Student: The target is a DUF6894 domain-containing protein, possibly just one domain of it, and the binder is a nanobody.

Target: MLRYFFDIRDGTGLYPDEEGLEFPDQRSAEMEAARTLGELARDFAALDDRHDVAIEVRTEDGAVFKAAFIFETRHPRQ

Starting nanobody: QVQLQESGGGLVAAGGSLRLSCAASGNSIKGYSVGWYRQAPGKERELVASITNDGSTNYADSVKGRFTISRDNAKNTVYLAMASLKPEDTAVYYCAAYRWIVKSSPRPTITRIEYWGQGTQVTVSS

Predicted complex (target, then binder):
């Protein structure tokens, strides 16, 4: 078991996870990050002011992986 | 819970300066990002400036070079220094604080927490 911290980054800042949660391996932490990002994206889609949001995952030994939801609206050529 | 109270608004001549304060109570603002927003009558509320929990800043193009956001975590307060004010800066100014929180048990969930102040009027006369 290793403790993984799920820091959140969006257009207004970085929000460190101060608690963390233990997982048996990195694959398990990746699956939870993906699930959590999906919930964030669904909730975020309901907001009027939508931006990119990322989960930046680390352990005590440093950064491990990042996962992001990119919300980009392309305006058609007029 | 965090309660936010803006102050420092008022009437000022064009070209003048004001300093707005956003005082937090109930809990520390240290872990929150804070933004100043403004809303003129009949218009949508817009972000003016923001400052992250680690001190990085961002500004709307319309205020760059004229406005400066800063924070003093020891005083639990965020400031907006406004210089070279224009009539188009006239609006109610609100501060808002927000953060993401991870709740670990029984599985990771991530929640956005957001608080708003009541607003302070800024009026810039021509």
């Amino acid at each position: 078991m290793l403790r993984y911290f799920f820091d959140i980054r969006d257009g207004t800042g970085l929000y460190p996870d101060e608690e963390g949660l233990e997982f048996p391996d990195q694959r398990s932490a990746e699956m939870e990050a993906a699930r959590t990002l999906g919930e964030l994206a669904r909730d975020f889609a309901a907001l009027d002011d939508r931006h990119d949001v990322a989960i930046e995952v680390r352990t005590e030994d440093g950064a491990v992986f990042k996962a992001a939801f990119i919300f980009e609206t392309r305006h058609p050529r007029q | 819970q965090v309660q936010l109270q803006e102050s420092g608004g008022g009437l000022v001549a064009a070209g003048g300066s004001l300093r707005l304060s956003c005082a937090a109570s109930g809990n520390s603002i240290k872990g929150y990002s804070v933004g100043w927003y403004r809303q003129a009558p009949g218009k949508e509320r817009e972000l003016v400036a923001s400052i992250t929990n680690d001190g990085s800043t961002n500004y709307a193009d319309s205020v760059k070079g004229r406005f400066t956001i800063s924070r003093d975590n020891a005083k639990n307060t965020v400031y907006l220094a406004m210089a070279s004010l224009k009539p188009e800066d006239t609006a109610v100014y609100y501060c808002a604080a927000y953060r993401w929180i991870v709740k670990s048990s029984p599985r990771p969930t991530i929640t956005r927490i957001e608080y708003w102040g009541q607003g302070t009027q800024v009026t810039v006369s021509s």

Where is the site?

Tutor: It spans the target's strand residues F6, I8 and Y15, the neighboring loops, and a helix carrying E32, T36 and L40. The nanobody, numbered sequentially, meets it mainly through CDR3. All structures and binding effects here are computed, so however plausible, they remain unmeasured.

Student: Every change is in the nanobody, made on the best design so far, the incumbent. What do S33A and P108L do?

Tutor: Predicted binding is improved, and this mutant becomes the incumbent. In CDR3, L108 trades proline's contacts with target L21 and F23 for F6 and T36. Unlike proline, it has a backbone NH, which may explain its new hydrogen bond to target E32. In CDR1, A33 gives up serine's hydrogen bonds but rests against target T12. Either change could be responsible.

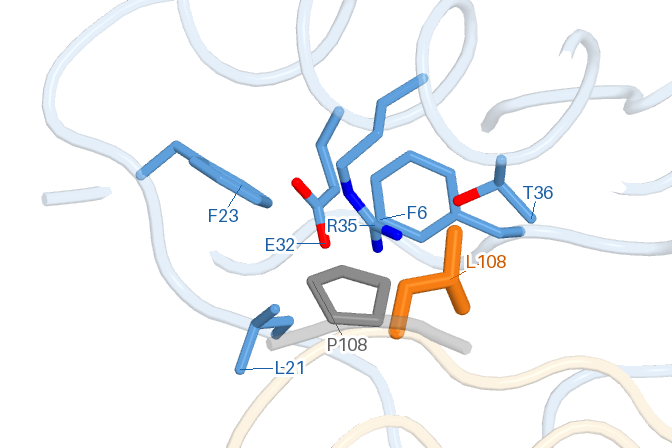
P108L near target F6, E32 and T36, with the old side chain gray, the new one orange and target residues blue. Only one of the repeated predictions is pictured each time, with dashes for its possible hydrogen bonds; only those that persist from model to model count as bonds in the text.

Student: And S105Q with L108E?

Tutor: This mutant scores far below the incumbent, with no reliable pose. S105 had a backbone hydrogen bond to target E19. Glutamate at 108 would put negative charge beside target F6 and acidic E32, a plausible cause.

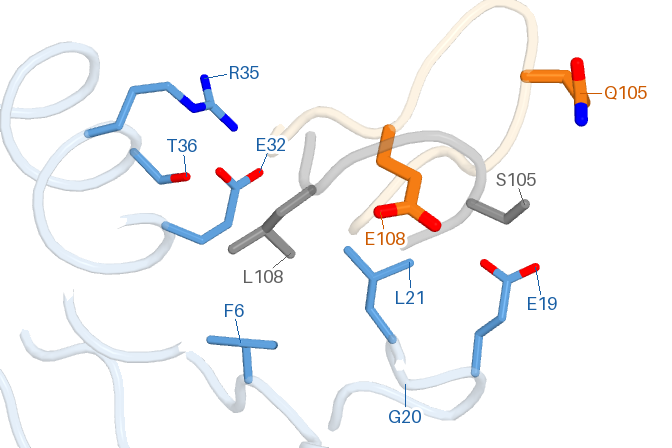
L108E and S105Q laid onto the incumbent's pose, near target F6, E19 and E32.

Student: What about Y98R and L108D?

Tutor: Predicted binding is greatly reduced, and the placement is again uncertain. The CDR3 tyrosine that lay against target T12 is gone, while aspartate offers a short, charged side chain where leucine covered target F6 and T36.

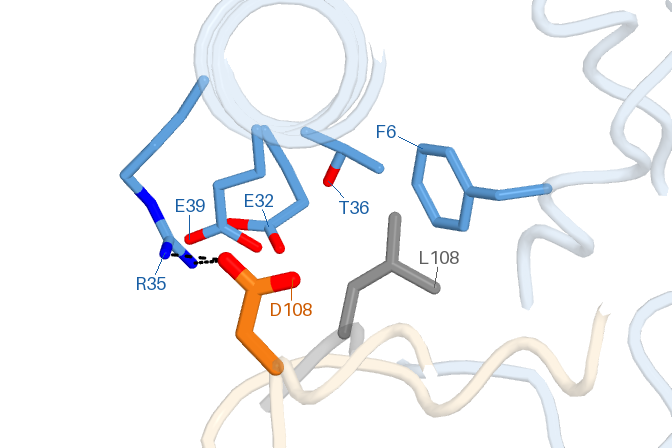
L108D with target F6, E32 and T36.

Student: Suppose we take N53Y, S104N and S105R.

Tutor: Together they score far below the incumbent. In CDR2, N53 hydrogen-bonded to the backbone of target T12 and L14, whereas tyrosine only grazes L14. N104 keeps much of serine's hold on the target's D17 to G20 loop, but R105 loses the backbone bond to E19. The lost hydrogen bonds probably matter.

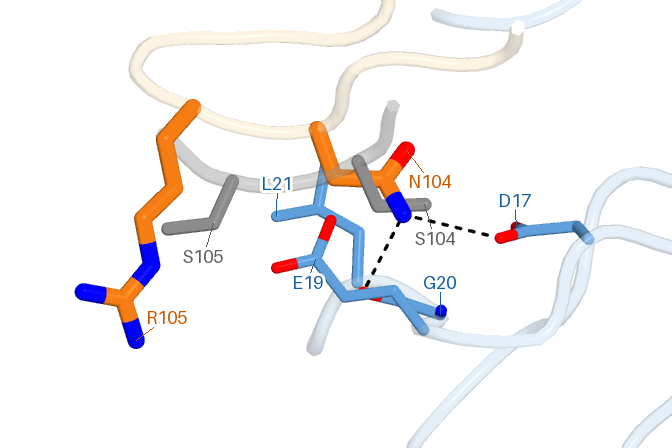
S104N and S105R beside target D17, E19 and G20.

Student: How do R99S, V102L and K103Y fare?

Tutor: Predicted binding is reduced. Serine scarcely reaches target Y15, which the long arginine lay against. L102 keeps valine's contacts with target I8 and D17, and Y103 finds no lasting partner. Nearby, the binder also loses hydrogen bonds to target E19 and G20, suggesting that CDR3 sits less snugly.

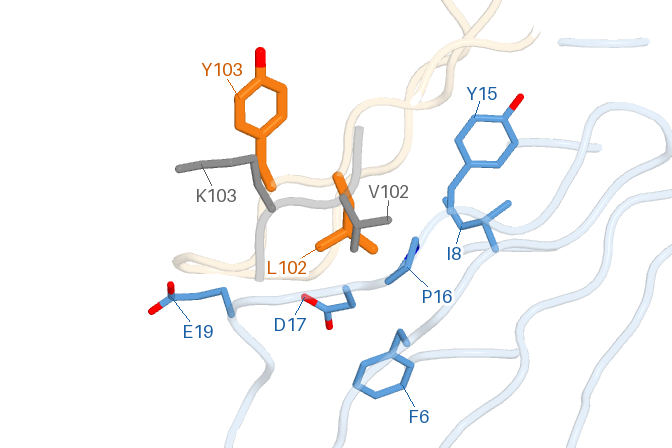
V102L and K103Y near target I8, D17 and E19.

Student: What happens with W100P and S104R?

Tutor: The mutant scores below the incumbent. W100 covered target I8, Y15, L40 and F44 and hydrogen-bonded to D10. Proline keeps only I8 and Y15, having neither the reach nor a hydrogen-bond donor. R104 forms a salt bridge with target E19 but approaches the like charge of R3.

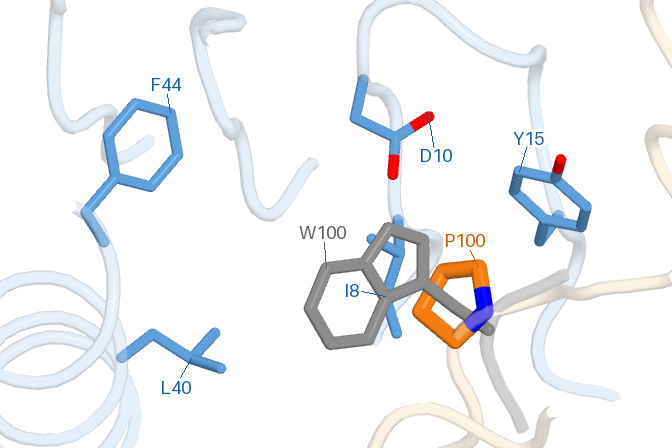
W100P with target I8, D10, Y15, L40 and F44.

Student: And W100V with L108K?

Tutor: There is a large reduction in predicted binding. Valine, like proline, lets go of target D10, L40 and F44. K108 gains a salt bridge to target D17 but loses T36 and the backbone bond to E32. A new charge pair apparently cannot make up for those losses.

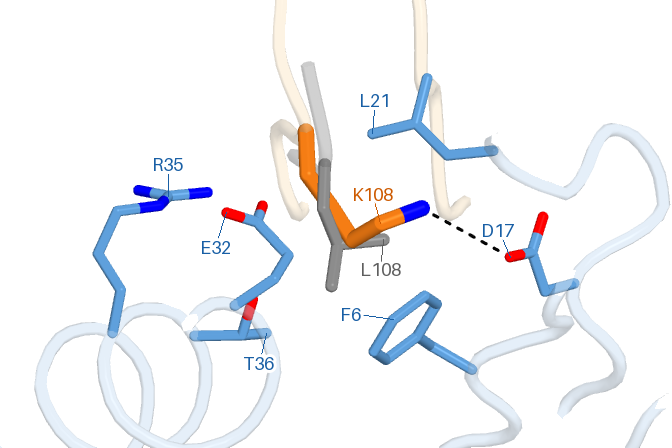
L108K among target F6, D17, E32 and T36.

Student: What about N53T, S104T and I110L?

Tutor: These score above the incumbent, and all three are carried forward. T53 retains the backbone pairing with target T12 and adds contact with G13 and Y15. T104 exchanges a hydrogen bond to target D17 for one to E19 and reaches L21. L110 touches the same target I8, T36, L40 and I55 as isoleucine. Threonine's mix of hydroxyl and methyl may suit these partly polar edges, though no change is isolated.

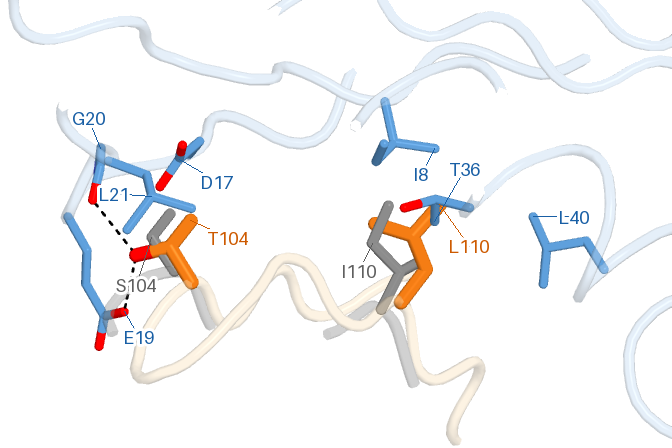
S104T and I110L with target I8, E19, G20, L21 and L40.

Student: How about R99F and L108Y?

Tutor: Predicted binding is sharply reduced, and no dependable pose emerges. Phenylalanine might seem a natural partner for target Y15, but tyrosine at 108 may be too bulky for leucine's place between target F6 and the helix.

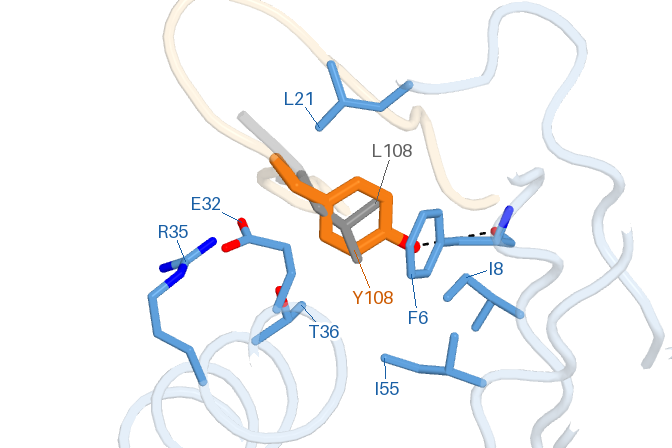
L108Y near target F6, E32 and T36.

Student: What do W100Y and T104E give?

Tutor: A mutant that scores far below the incumbent. Y100 preserves tryptophan's contacts, including the hydrogen bond to target D10. E104, however, loses threonine's hydrogen bonds and sets its negative charge near target D17 and E19. That repulsion is the likelier explanation.

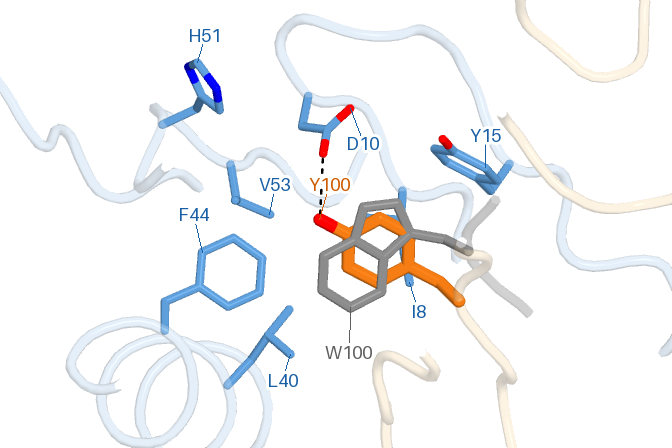
W100Y with target I8, D10, Y15 and L40.

Student: And R99Y with L108Y?

Tutor: Predicted binding is again greatly reduced, with the pose unresolved. Both mutants carrying Y108 also replace the arginine against target Y15 with a ring, so crowding at 108 cannot be separated from the loss of R99.

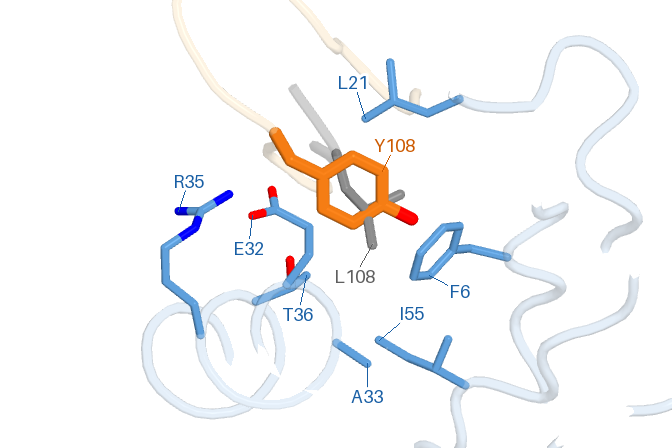
L108Y beside target F6, L21, E32 and T36.

Student: What of A33L and L108D?

Tutor: The pair scores far below the incumbent and cannot be placed reliably. Leucine may crowd target T12, where alanine fitted. Still, L108D has now fared badly with different partners, which strengthens the suspicion that an acid is unsuited to the spot beside target F6 and E32.

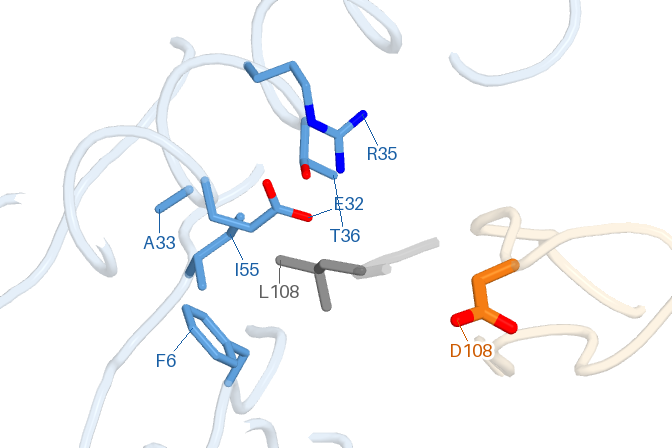
L108D laid onto the incumbent's pose, near target F6, E32 and T36.

Student: Suppose Y98R comes with L110I.

Tutor: Predicted binding is essentially unchanged, so the incumbent stays. R98 leaves target T12 and only brushes Y15, while I110 fills the same hydrophobic patch as leucine. Since Y98R is tolerated here, L108D looks the likelier cause when those two came together.

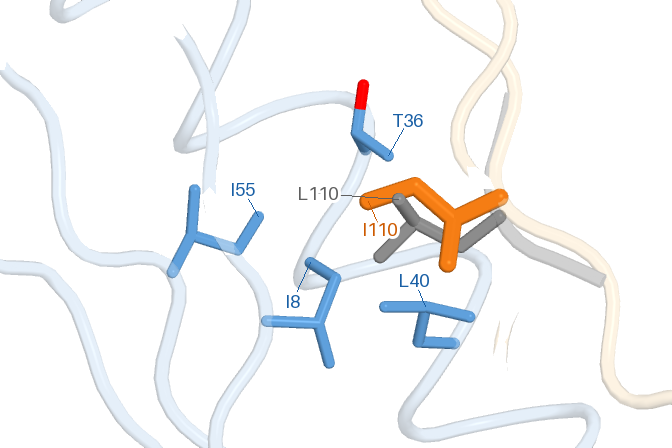
L110I against target I8, T36, L40 and I55.

Student: What about A33Q, S105R and L108W?

Tutor: They score far below the incumbent, leaving no trustworthy pose. S105 was only skimming target E19, but A33 and L108 sat directly against the target. Enlarging either could obstruct the fit, especially with tryptophan beside target F6.

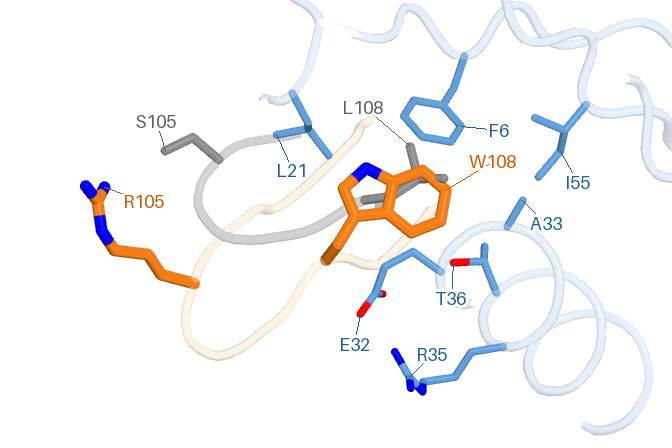
L108W and S105R with target F6, L21, E32 and T36.

Student: And R99H with R112M?

Tutor: Predicted binding is reduced by a wide margin. H99 still lies against target Y15, and R112, late in CDR3, had only a faint contact with target H51, which methionine loses. The contacts don't explain the drop. Removing two positive charges might matter against this acidic surface.

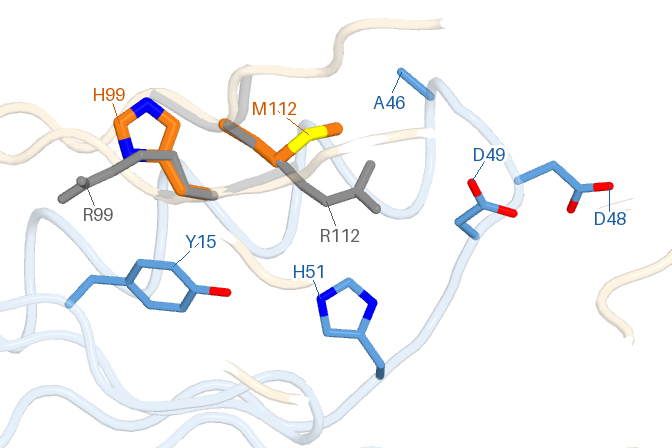
R99H and R112M with target Y15, D48, D49 and H51.

Student: How do V102I and T104S compare?

Tutor: They score about level with the incumbent and are not kept. The longer I102 adds target Y15 to valine's I8 and D17. S104 regains the hydrogen bond to target D17 but gives up L21 and the bond to G20. The effects may cancel, or both may be small.

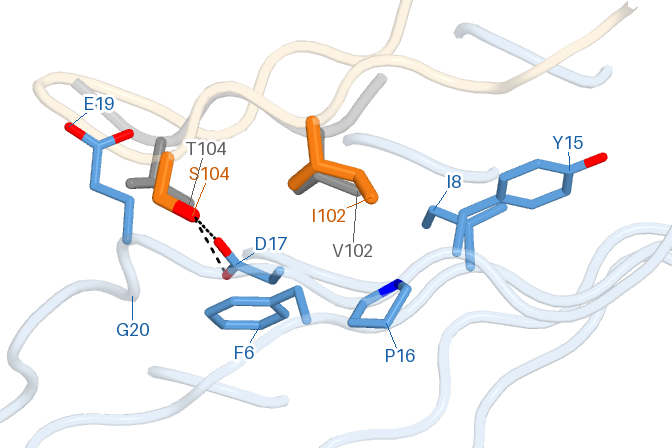
T104S and V102I near target I8, Y15, D17 and E19.

Student: What about G31I, V102N and T104K?

Tutor: Here predicted binding is reduced. In CDR1, I31 hardly meets target Y15, just like glycine. N102 hydrogen-bonds to the backbone of target F6 but puts a polar group against hydrophobic I8. K104 makes a salt bridge with target D17 at the expense of threonine's hydrogen bonds, possibly a poor trade.

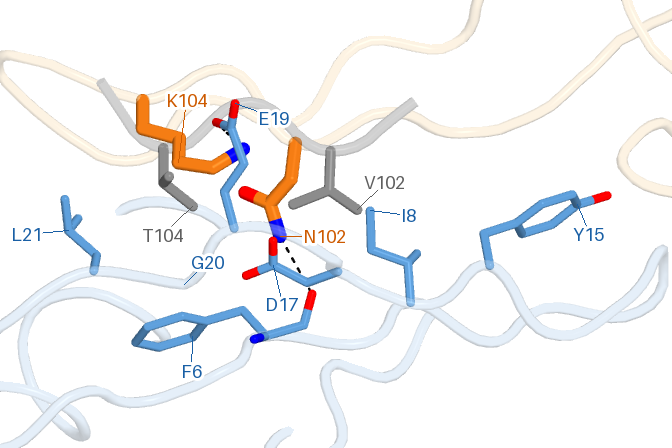
T104K and V102N with target F6, I8, D17 and E19.

Student: And D54E with V102I?

Tutor: Predicted binding is improved, and both changes enter the incumbent. In CDR2, D54 had no stable contact, but glutamate, one carbon longer, forms a salt bridge with target R9. I102 again reaches target Y15. Its earlier pairing gave no gain, which points toward E54 without proving it.

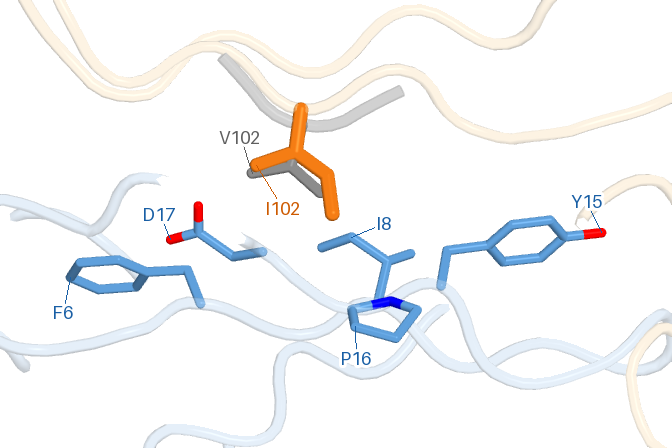
V102I against target I8, Y15 and D17.

Student: What do R112Y and I113K do?

Tutor: They leave predicted binding about unchanged, and the incumbent stands. Y112 swaps a glancing contact with target H51 for equally light ones with D10 and T12. Position 113 has no consistent target contact with either side chain, so both positions appear peripheral.

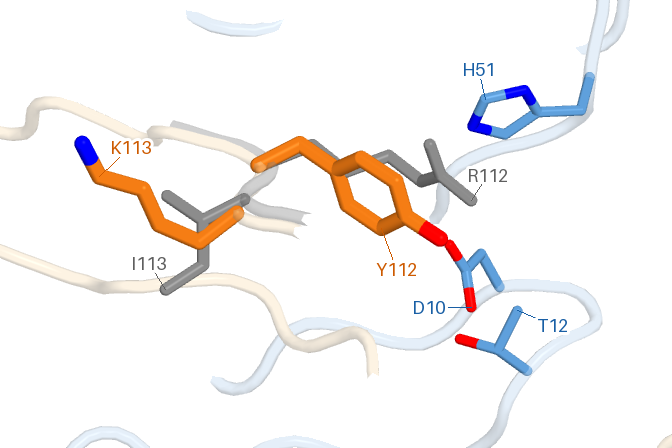
R112Y and I113K with target D10, T12 and H51.

Student: Which design is best overall?

Tutor: The one carrying S33A, N53T, D54E, V102I, S104T, P108L and I110L. Its predicted binding is greatly improved over the start, and its modelled interface is confident.

Final nanobody: QVQLQESGGGLVAAGGSLRLSCAASGNSIKGYAVGWYRQAPGKERELVASITTEGSTNYADSVKGRFTISRDNAKNTVYLAMASLKPEDTAVYYCAAYRWIIKTSPRLTLTRIEYWGQGTQVTVSS

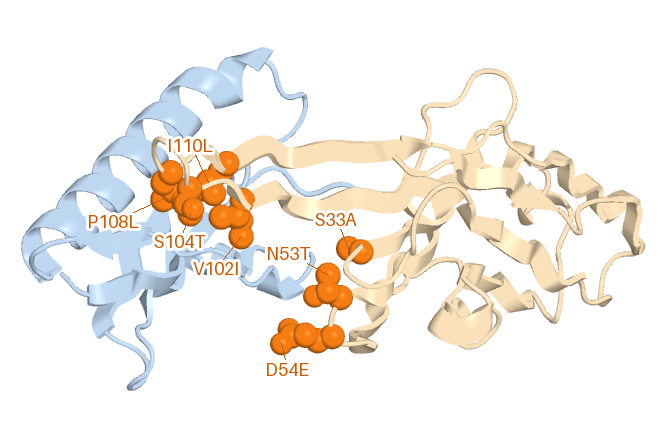
The final complex, with the target pale blue, the binder pale orange and side chains that differ from the start as orange spheres.

Student: So what does this target want from a binder?

Tutor: The predictions favor a hydrophobic CDR3 center. That means a large aromatic at 100, covering target I8, Y15 and L40 and hydrogen-bonding to D10; isoleucine or valine at 102; leucine at 108 against target F6 and T36; and leucine or isoleucine at 110.

Around it, they favor threonine or serine at 104 for the target's acidic loop, arginine at 99 against target Y15, a small residue at 33 and threonine at 53 by target T12, and glutamate at 54 to reach target R9.

They argue against charged or aromatic residues at 108, small ones at 100, charge at 104 and replacing R99. Because changes always came in groups, these preferences are inferences, with leucine at 108 the most consistently supported.